Engineer: The target is ribosomal silencing factor RsfS from Clostridia: MTPEQTLEAIVRAADSKKARDITAIRVFEQTTLTDYFVVMTGTSTTHIRALSEEIELKLKREHEVVPHHIEGITSNWILMDYTSVVVHIFLEEARELYAIERLWSDAQKVDVEPYLVKKEEEAK

The starting antibody Fv is: VH: QVQLVQSGAEVKKPGASVKVSCKAFGYTFTVYLMHWVRQAPGQGLEWVGWIFPRRGDTRYAQKFQGRVTMTRDTSISTAYMELSRLRSDDTAVYYCARNLLIYGFELDSWGQGTMVTVSS VL: DIQMTQSPSSVSASVGDRVTIACQASQYIYDALNWYQQRPGKAPQLLIYKASNLQSGVPSRFSGSGSGTDFTLTINSLQPEDFATYYCQQDNLYLFTFGGGTKLEIK

Computed backbone of the complex, before any changes:
């Protein structure tokens, strides 16, 4: 419901589906378009689609929240607009080239570690 | 209401430089990319490059690398494109167009265009 | 550098007709394709973004489809104001290129 609760729910869902390098950026002081960006990496187009589906399913089922807009289902970059939070799901190459984080490097990063599911480090 | 207002037409000789301005209204200038696109008379659209006004980061089409410089003044919400060593085939209408980065790279608002004529 | 090939380069049609314009990319661009309309003497205007999403205020008679390398703009039931030049534009990985345009003329 709050932007922070929405952010937490998104990060938890994405982490449960093994999203890589989840980063959150607080932008509400710089723009009225949204409060947070959440950026993450998937390993394939199938994986980024699965991340998008898991986020959508979990937020709807557990919080009755649906995105205002989803773009890029067949893309190397999926965007999910939850109004107060905009989610960016990239393939690695796309994330590096689009460089959203670098363009917003003067904005406050949010510590997402509290939202991550605690797991043993992957052996390989 | 979003509006991009460009500087007036320019006539230049080969070898000179031109600097076109684009003033933004009705939105937060610093959080959108500003693209420049040109169109020679009777021809199609050609992308020149973009600037991110917040930080001044730029990217140029390879064809223009070394001849184009994009700058901005955030205090007056204005983007600039300077093209040097002009040739007759640089004669075109030059448009600025904005892009909301967080929604992809579509150009959702365009300036009225600035005619630049390069002739002997 | 990604080449964008539009076809046809021009088409004549009557009010009420259905018109289809094709755009082909020289390499895979996912859905990173936008469509613009340019009326004579005017700046271009965005019609469709990410292959199939209508821009706000664009009439529902416009639609876009495709992914990968082959994309289509369709105009159902042409109106007098639709006679213009249409451009596709790819934006995959900051490789911004436009198609050559398709001029839609009244028959």
């Amino acid at each position: 419901m709050t932007p922070e609760q929405t952010l937490e729910a998104i990060v938890r869902a994405a982490d449960s589906k093994k999203a890589r390098d989840i980063t959150a950026i607080r932008v509400f002081e710089q723009t009225t378009l949204t409060d947070y960006f959440v950026v993450m990496t998937g390993t394939s187009t199938t994986h980024i689609r699965a991340l998008s589906e898991e986020i959508e399913l979990k937020l709807k089922r557990e919080h009755e929240v649906v995105p205002h807009h989803i773009e890029g289902i067949t893309s190397n970059w999926i965007l999910m607009d939850y109004t107060s939070v905009v989610v960016h799901i990239f393939l690695e190459e796309a994330r590096e080239l689009y460089a959203i984080e670098r363009l917003w490097s003067d904005a406050q990063k949010v510590d997402v570690e509290p939202y991550l599911v605690k797991k043993e480090e992957e052996a390989k | 209401q979003v509006q991009l207002v460009q500087s007036g037409a320019e006539v230049k000789k080969p070898g000179a430089s031109v600097k076109v301005s684009c003033k933004a209204f009705g939105y937060t200038f610093t959080v959108y990319l500003m693209h420049w696109v040109r169109q020679a008379p009777g021809q199609g659209l050609e992308w020149v490059g973009w600037i991110f006004p917040r930080r001044g980061d730029t990217r140029y089409a390879q064809k223009f690398q070394g001849r184009v410089t994009m700058t901005r003044d955030t205090s007056i919400s204005t983007a600039y494109m300077e093209l040097s060593r002009l040739r007759s085939d640089d004669t075109a209408v030059y448009y600025c167009a904005r892009n909301l980065l967080i929604y992809g790279f579509e150009l959702d608002s365009w300036g009225q265009g600035t005619m630049v004529t390069v002739s002997s | 550098d990604i080449q964008m090939t539009q076809s046809p380069s021009s088409v004549s049609a009557s009010v009420g007709d259905r018109v289809t314009i094709a755009c082909q990319a020289s390499q895979y661009i996912y859905d990173a394709l936008n469509w613009y309309q340019q009326r004579p003497g005017k700046a271009p205007q965005l019609l469709i973004y990410k292959a199939s999403n209508l821009q706000s205020g664009v009439p529902s008679r416009f639609s876009g489809s495709g992914s990968g390398t082959d994309f289509t703009l369709t105009i159902n039931s042409l109106q007098p104001e639709d006679f213009a030049t249409y451009y596709c534009q790819q934006d995959n990985l900051y490789l911004f290129t436009f198609g050559g345009g398709t001029k839609l003329e009244i028959k």

Analyst: Every structure and binding effect here is computed rather than measured.

Engineer: Numbering each chain sequentially, what does light D31Q do?

Analyst: The modelled interface deteriorates. In CDR-L1, light D31 rests against target S75 and hydrogen-bonds to it. The longer, neutral glutamine may fit that loop less well, but the mutant cannot be placed reliably.

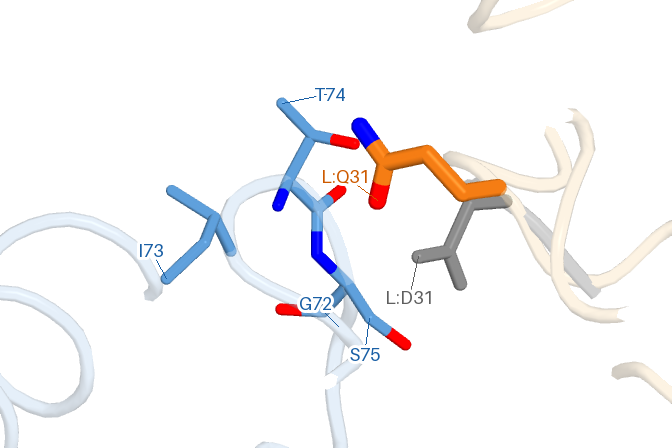
Light D31Q overlaid on the baseline pose near target T74 and S75, with the old side chain gray, the new one orange and target residues blue. Each close-up shows one of several predicted models, with close polar atoms joined by dashes; the text goes by what most predictions agree on, which may be fewer bonds.

Engineer: What about heavy R54K/light D91S?

Analyst: This pair worsens the modelled interface. Heavy R54 in CDR-H2 forms a salt bridge with target D106 and lies against Q30 and W104, while light D91 in CDR-L3 only grazes target Y98. Lysine keeps the charge but lacks arginine's flat guanidinium group. That may matter, though the mutant's pose is uncertain and either substitution could be responsible.

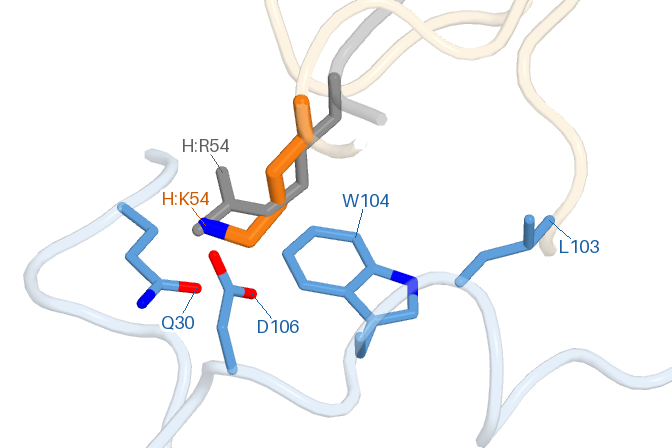
Heavy R54K beside target Q30, W104 and D106.

Engineer: And heavy L100I?

Analyst: The modelled interface is essentially unchanged, so the baseline stays. This CDR-H3 leucine touches target L33, whereas isoleucine finds no stable partner. Heavy V31 picks up that contact, perhaps compensating, and light Y30 loses target T74.

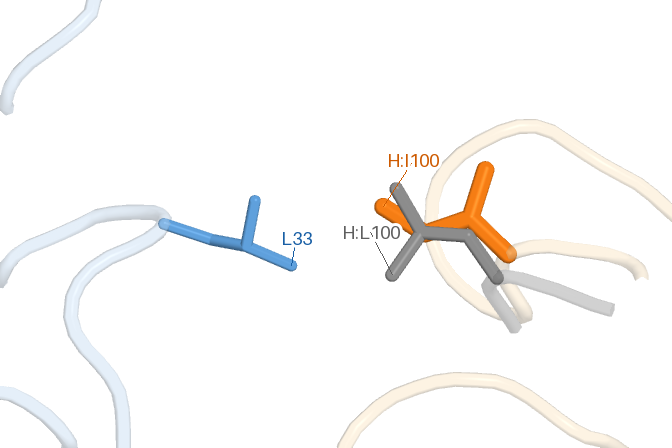
Heavy L100I near target L33.

Engineer: How does heavy R55Y/light L93D fare?

Analyst: The modelled interface deteriorates sharply. In the baseline, heavy R55 in CDR-H2 touches target L103 and hydrogen-bonds to S105. Light L93 in CDR-L3 sits against target A94, L97 and Y98, with a backbone hydrogen bond to Y98. Aspartate may be costly in that hydrophobic patch, but no dependable pose emerges, and the two effects cannot be separated.

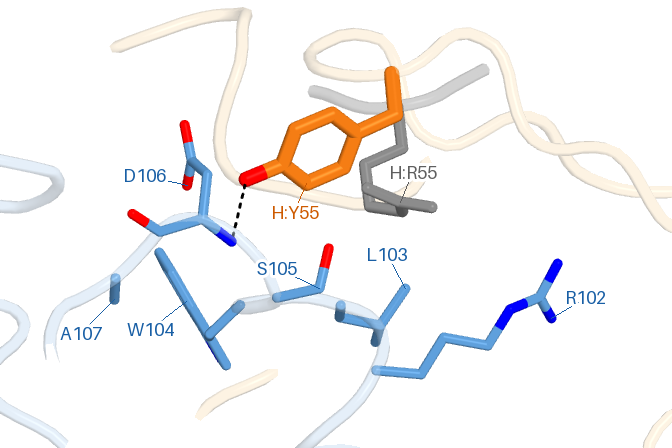
Heavy R55Y near target L103, S105 and D106.

Engineer: What happens with light L93G?

Analyst: The modelled interface improves, making this the baseline. Glycine only brushes target L97 and Y98, giving up leucine's packing and the backbone bond, and light Y30 loses target T74. These losses don't explain the gain; the loop may benefit from less bulk or more backbone freedom.

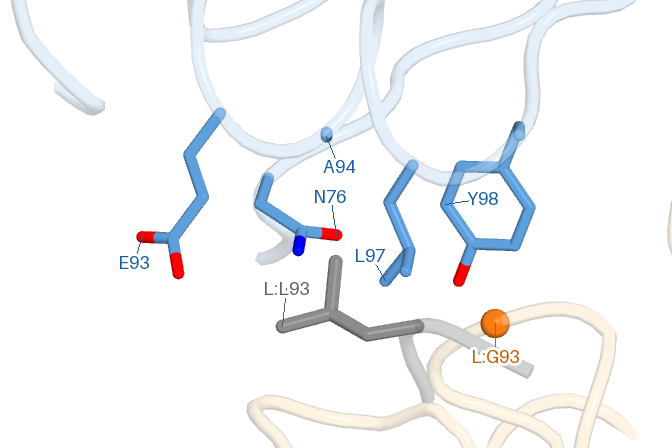
Light L93G beside target A94, L97 and Y98.

Engineer: Suppose heavy L100T/light A32N is added?

Analyst: That improves the modelled interface, and both substitutions carry forward. Light A32 in CDR-L1 scarcely reaches target Y98, whereas asparagine's amide hydrogen-bonds to target S75 and N76. Heavy L100 only skims target L33 in this baseline, and threonine makes no lasting contact. The new polar bonds are a plausible cause, though neither substitution is assessed alone.

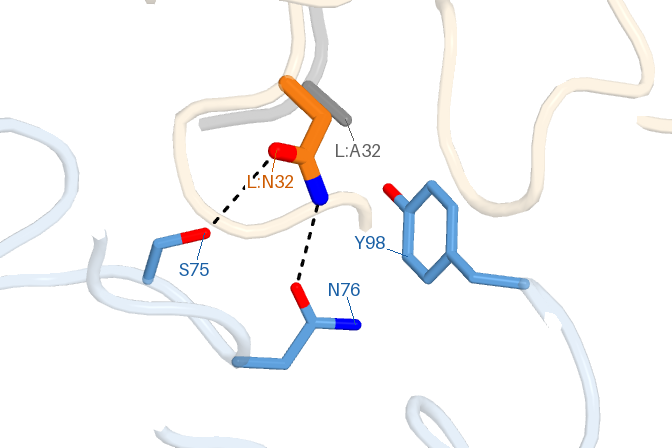
Light A32N with target S75, N76 and Y98.

Engineer: What comes of heavy D57L/light G93E?

Analyst: Here the modelled interface deteriorates. Heavy position 57 in CDR-H2 touches target L103 with either side chain, but heavy R55 loses its contact there. Light G93 has a backbone bond to target Y98 in the current baseline; glutamate keeps it and adds packing against L97. Restoring bulk could undo glycine's benefit, although the heavy substitution may also contribute.

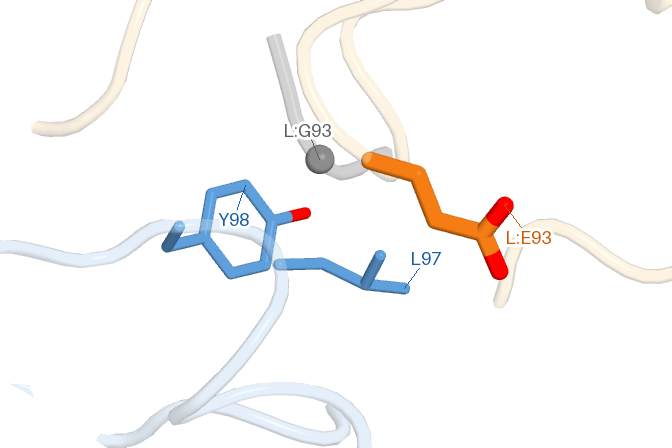
Light G93E beside target L97 and Y98.

Engineer: And light L95P?

Analyst: The modelled interface improves greatly, and this mutant becomes the baseline. Neither residue at this CDR-L3 position makes a persistent target contact, but CDR-H3 contacts shift. Heavy L101 trades target L103 and W104 for L33, heavy I102 moves from target L33 to L79, and heavy Y103 gains target E71. Proline restricts the backbone, so it may shape CDR-L3 in a way that seats the neighboring heavy loop better.

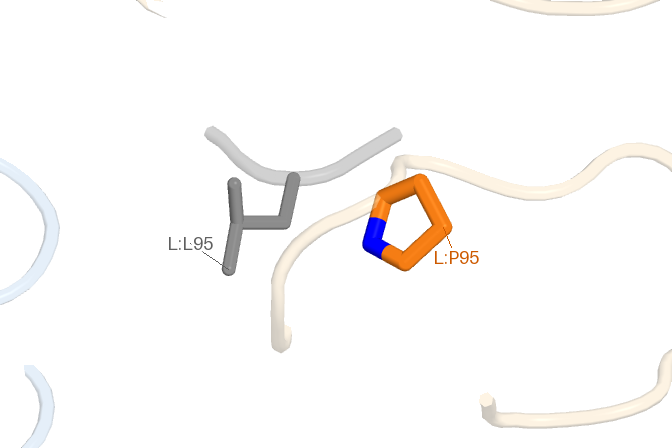
Light L95P with the old binder overlaid on the new pose and no target residue close enough to draw.

Engineer: What does heavy D57G/F105Y do?

Analyst: It causes a large deterioration of the modelled interface, leaving no trustworthy pose. In the baseline, heavy D57 touches target L103, and heavy F105 in CDR-H3 nestles among target W77, L97 and Y98. Tyrosine could bury an unpaired hydroxyl there, while glycine removes a side chain and could loosen CDR-H2. Either might account for the loss.

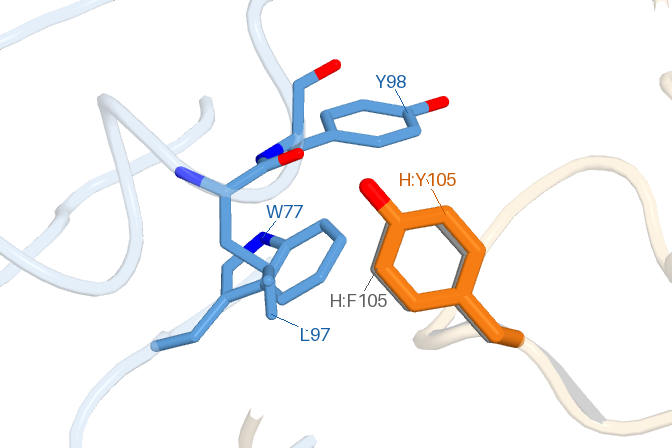
Heavy F105Y overlaid on the baseline pose beside target W77, L97 and Y98.

Engineer: How about heavy R55L?

Analyst: The modelled interface holds about level, and arginine stays. Leucine exchanges the hydrogen bond to target S105 for packing against D106, while heavy D57 loses target L103. That hydrogen bond therefore seems dispensable.

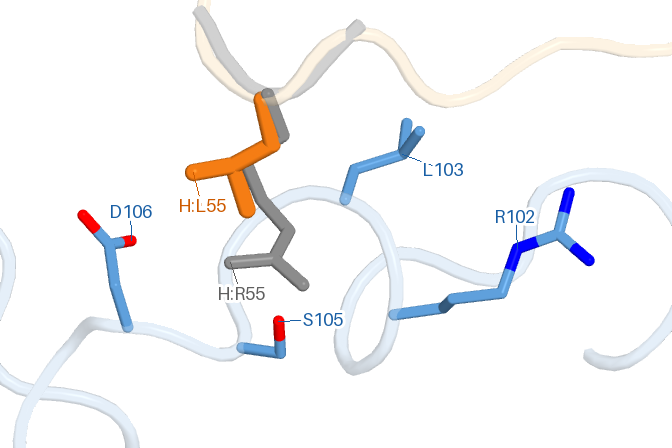
Heavy R55L near target L103, S105 and D106.

Engineer: And heavy R55Y alone?

Analyst: The modelled interface deteriorates severely. Tyrosine gives up the bond to target S105 but lies against L103, W104 and D106, with hydrogen bonding to D106 that includes its backbone. Those contacts don't explain the decline. Elsewhere, heavy D57 loses target L103, heavy L101 returns from target L33 to L103, and heavy I102 regains target L33. The ring may disturb the overall seating, partly reversing the shift seen with light L95P.

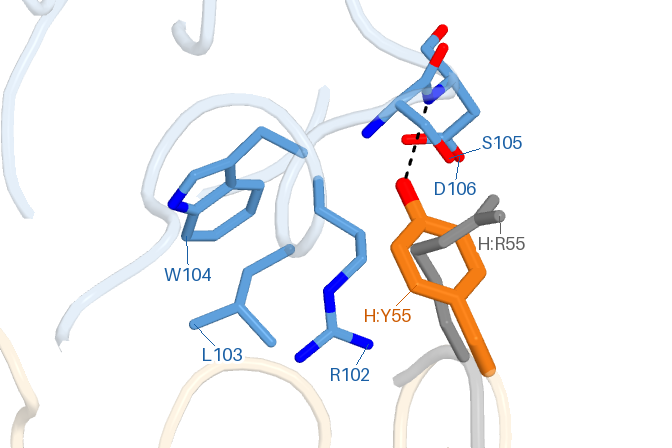
Heavy R55Y beside target L103, W104 and D106.

Engineer: What follows from heavy Y103K/light Y30I?

Analyst: A steep deterioration of the modelled interface. Heavy Y103 in CDR-H3 covers target strand residues E71, W77 and L79 and hydrogen-bonds to the W77 backbone; lysine hardly reaches E71 or W77. In CDR-L1, light Y30 contacts target T45, N76 and L91, while isoleucine reaches only S75 and N76. Heavy L101 also loses target L33, and light F96 loses target L97. Lost aromatic surface probably matters, though each ring's share is unknown.

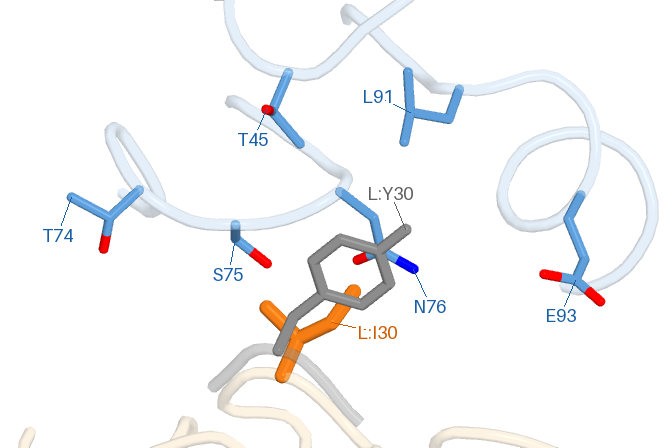
Light Y30I among target T45, S75, N76 and L91.

Engineer: What about heavy R55K?

Analyst: Little changes in the modelled interface, so the baseline stands. Lysine preserves both the positive charge and the hydrogen bond to target S105. Together with leucine, it suggests that this position accepts flexible side chains more readily than a bulky ring.

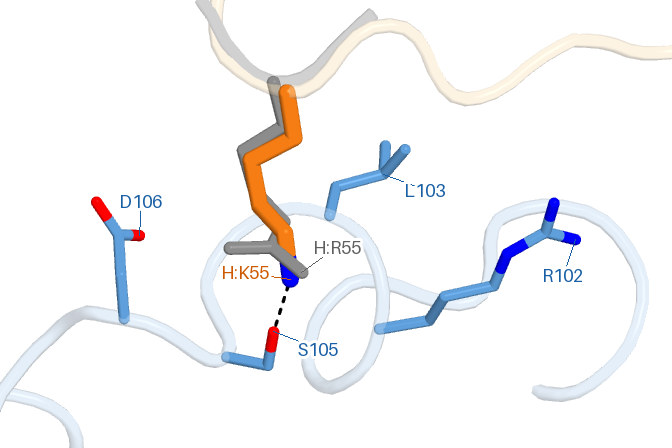
Heavy R55K near target S105 and D106.

Engineer: And light F96Y?

Analyst: The modelled interface deteriorates. This CDR-L3 phenylalanine leans on target L97, which tyrosine only grazes. Light Y94 also loses its hydrogen bond to that residue's backbone, although heavy I102 gains target F37. The added hydroxyl may push the loop away from the target helix.

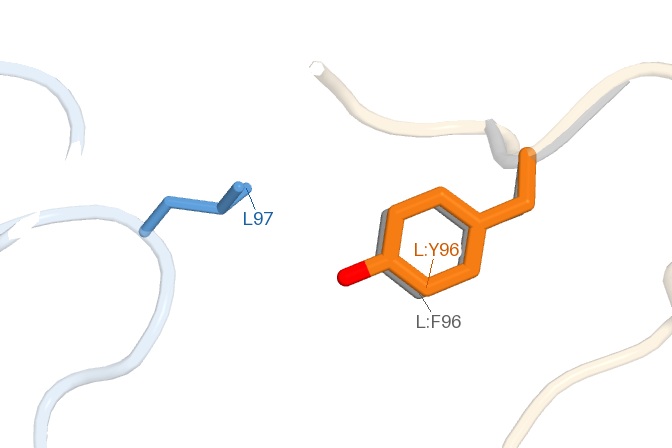
Light F96Y beside target L97.

Engineer: Which design ranks highest overall?

Analyst: The one with heavy L100T and light A32N/L93G/L95P, whose interface is confidently predicted and ranks far above the start: VH: QVQLVQSGAEVKKPGASVKVSCKAFGYTFTVYLMHWVRQAPGQGLEWVGWIFPRRGDTRYAQKFQGRVTMTRDTSISTAYMELSRLRSDDTAVYYCARNTLIYGFELDSWGQGTMVTVSS VL: DIQMTQSPSSVSASVGDRVTIACQASQYIYDNLNWYQQRPGKAPQLLIYKASNLQSGVPSRFSGSGSGTDFTLTINSLQPEDFATYYCQQDNGYPFTFGGGTKLEIK

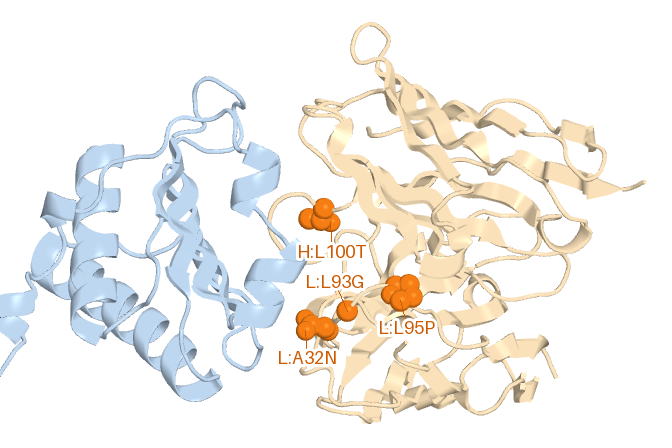
The whole final complex, with the target pale blue, the binder pale orange and side chains that differ from the start as orange spheres.

Engineer: What does this target want from a binder?

Analyst: The predictions favor aromatic packing: heavy F52 against target L103 and W104, heavy Y103 and F105 around target W77, light F96 against target L97, and light Y30 against target T45 and L91. They also favor polar partners for the target's loops, with heavy R54 pairing with target D106, and light D31 and N32 bonding to target S75 and N76. Several of these preferences rest only on contacts or paired substitutions.

In CDR-L3, they favor glycine at light 93 and proline at light 95, apparently for loop shape. Heavy 55 tolerates arginine, lysine or leucine. The predictions disfavor glutamine at light 31 and tyrosine at heavy 55, light 96 and possibly heavy 105, even where the new side chain adds contacts.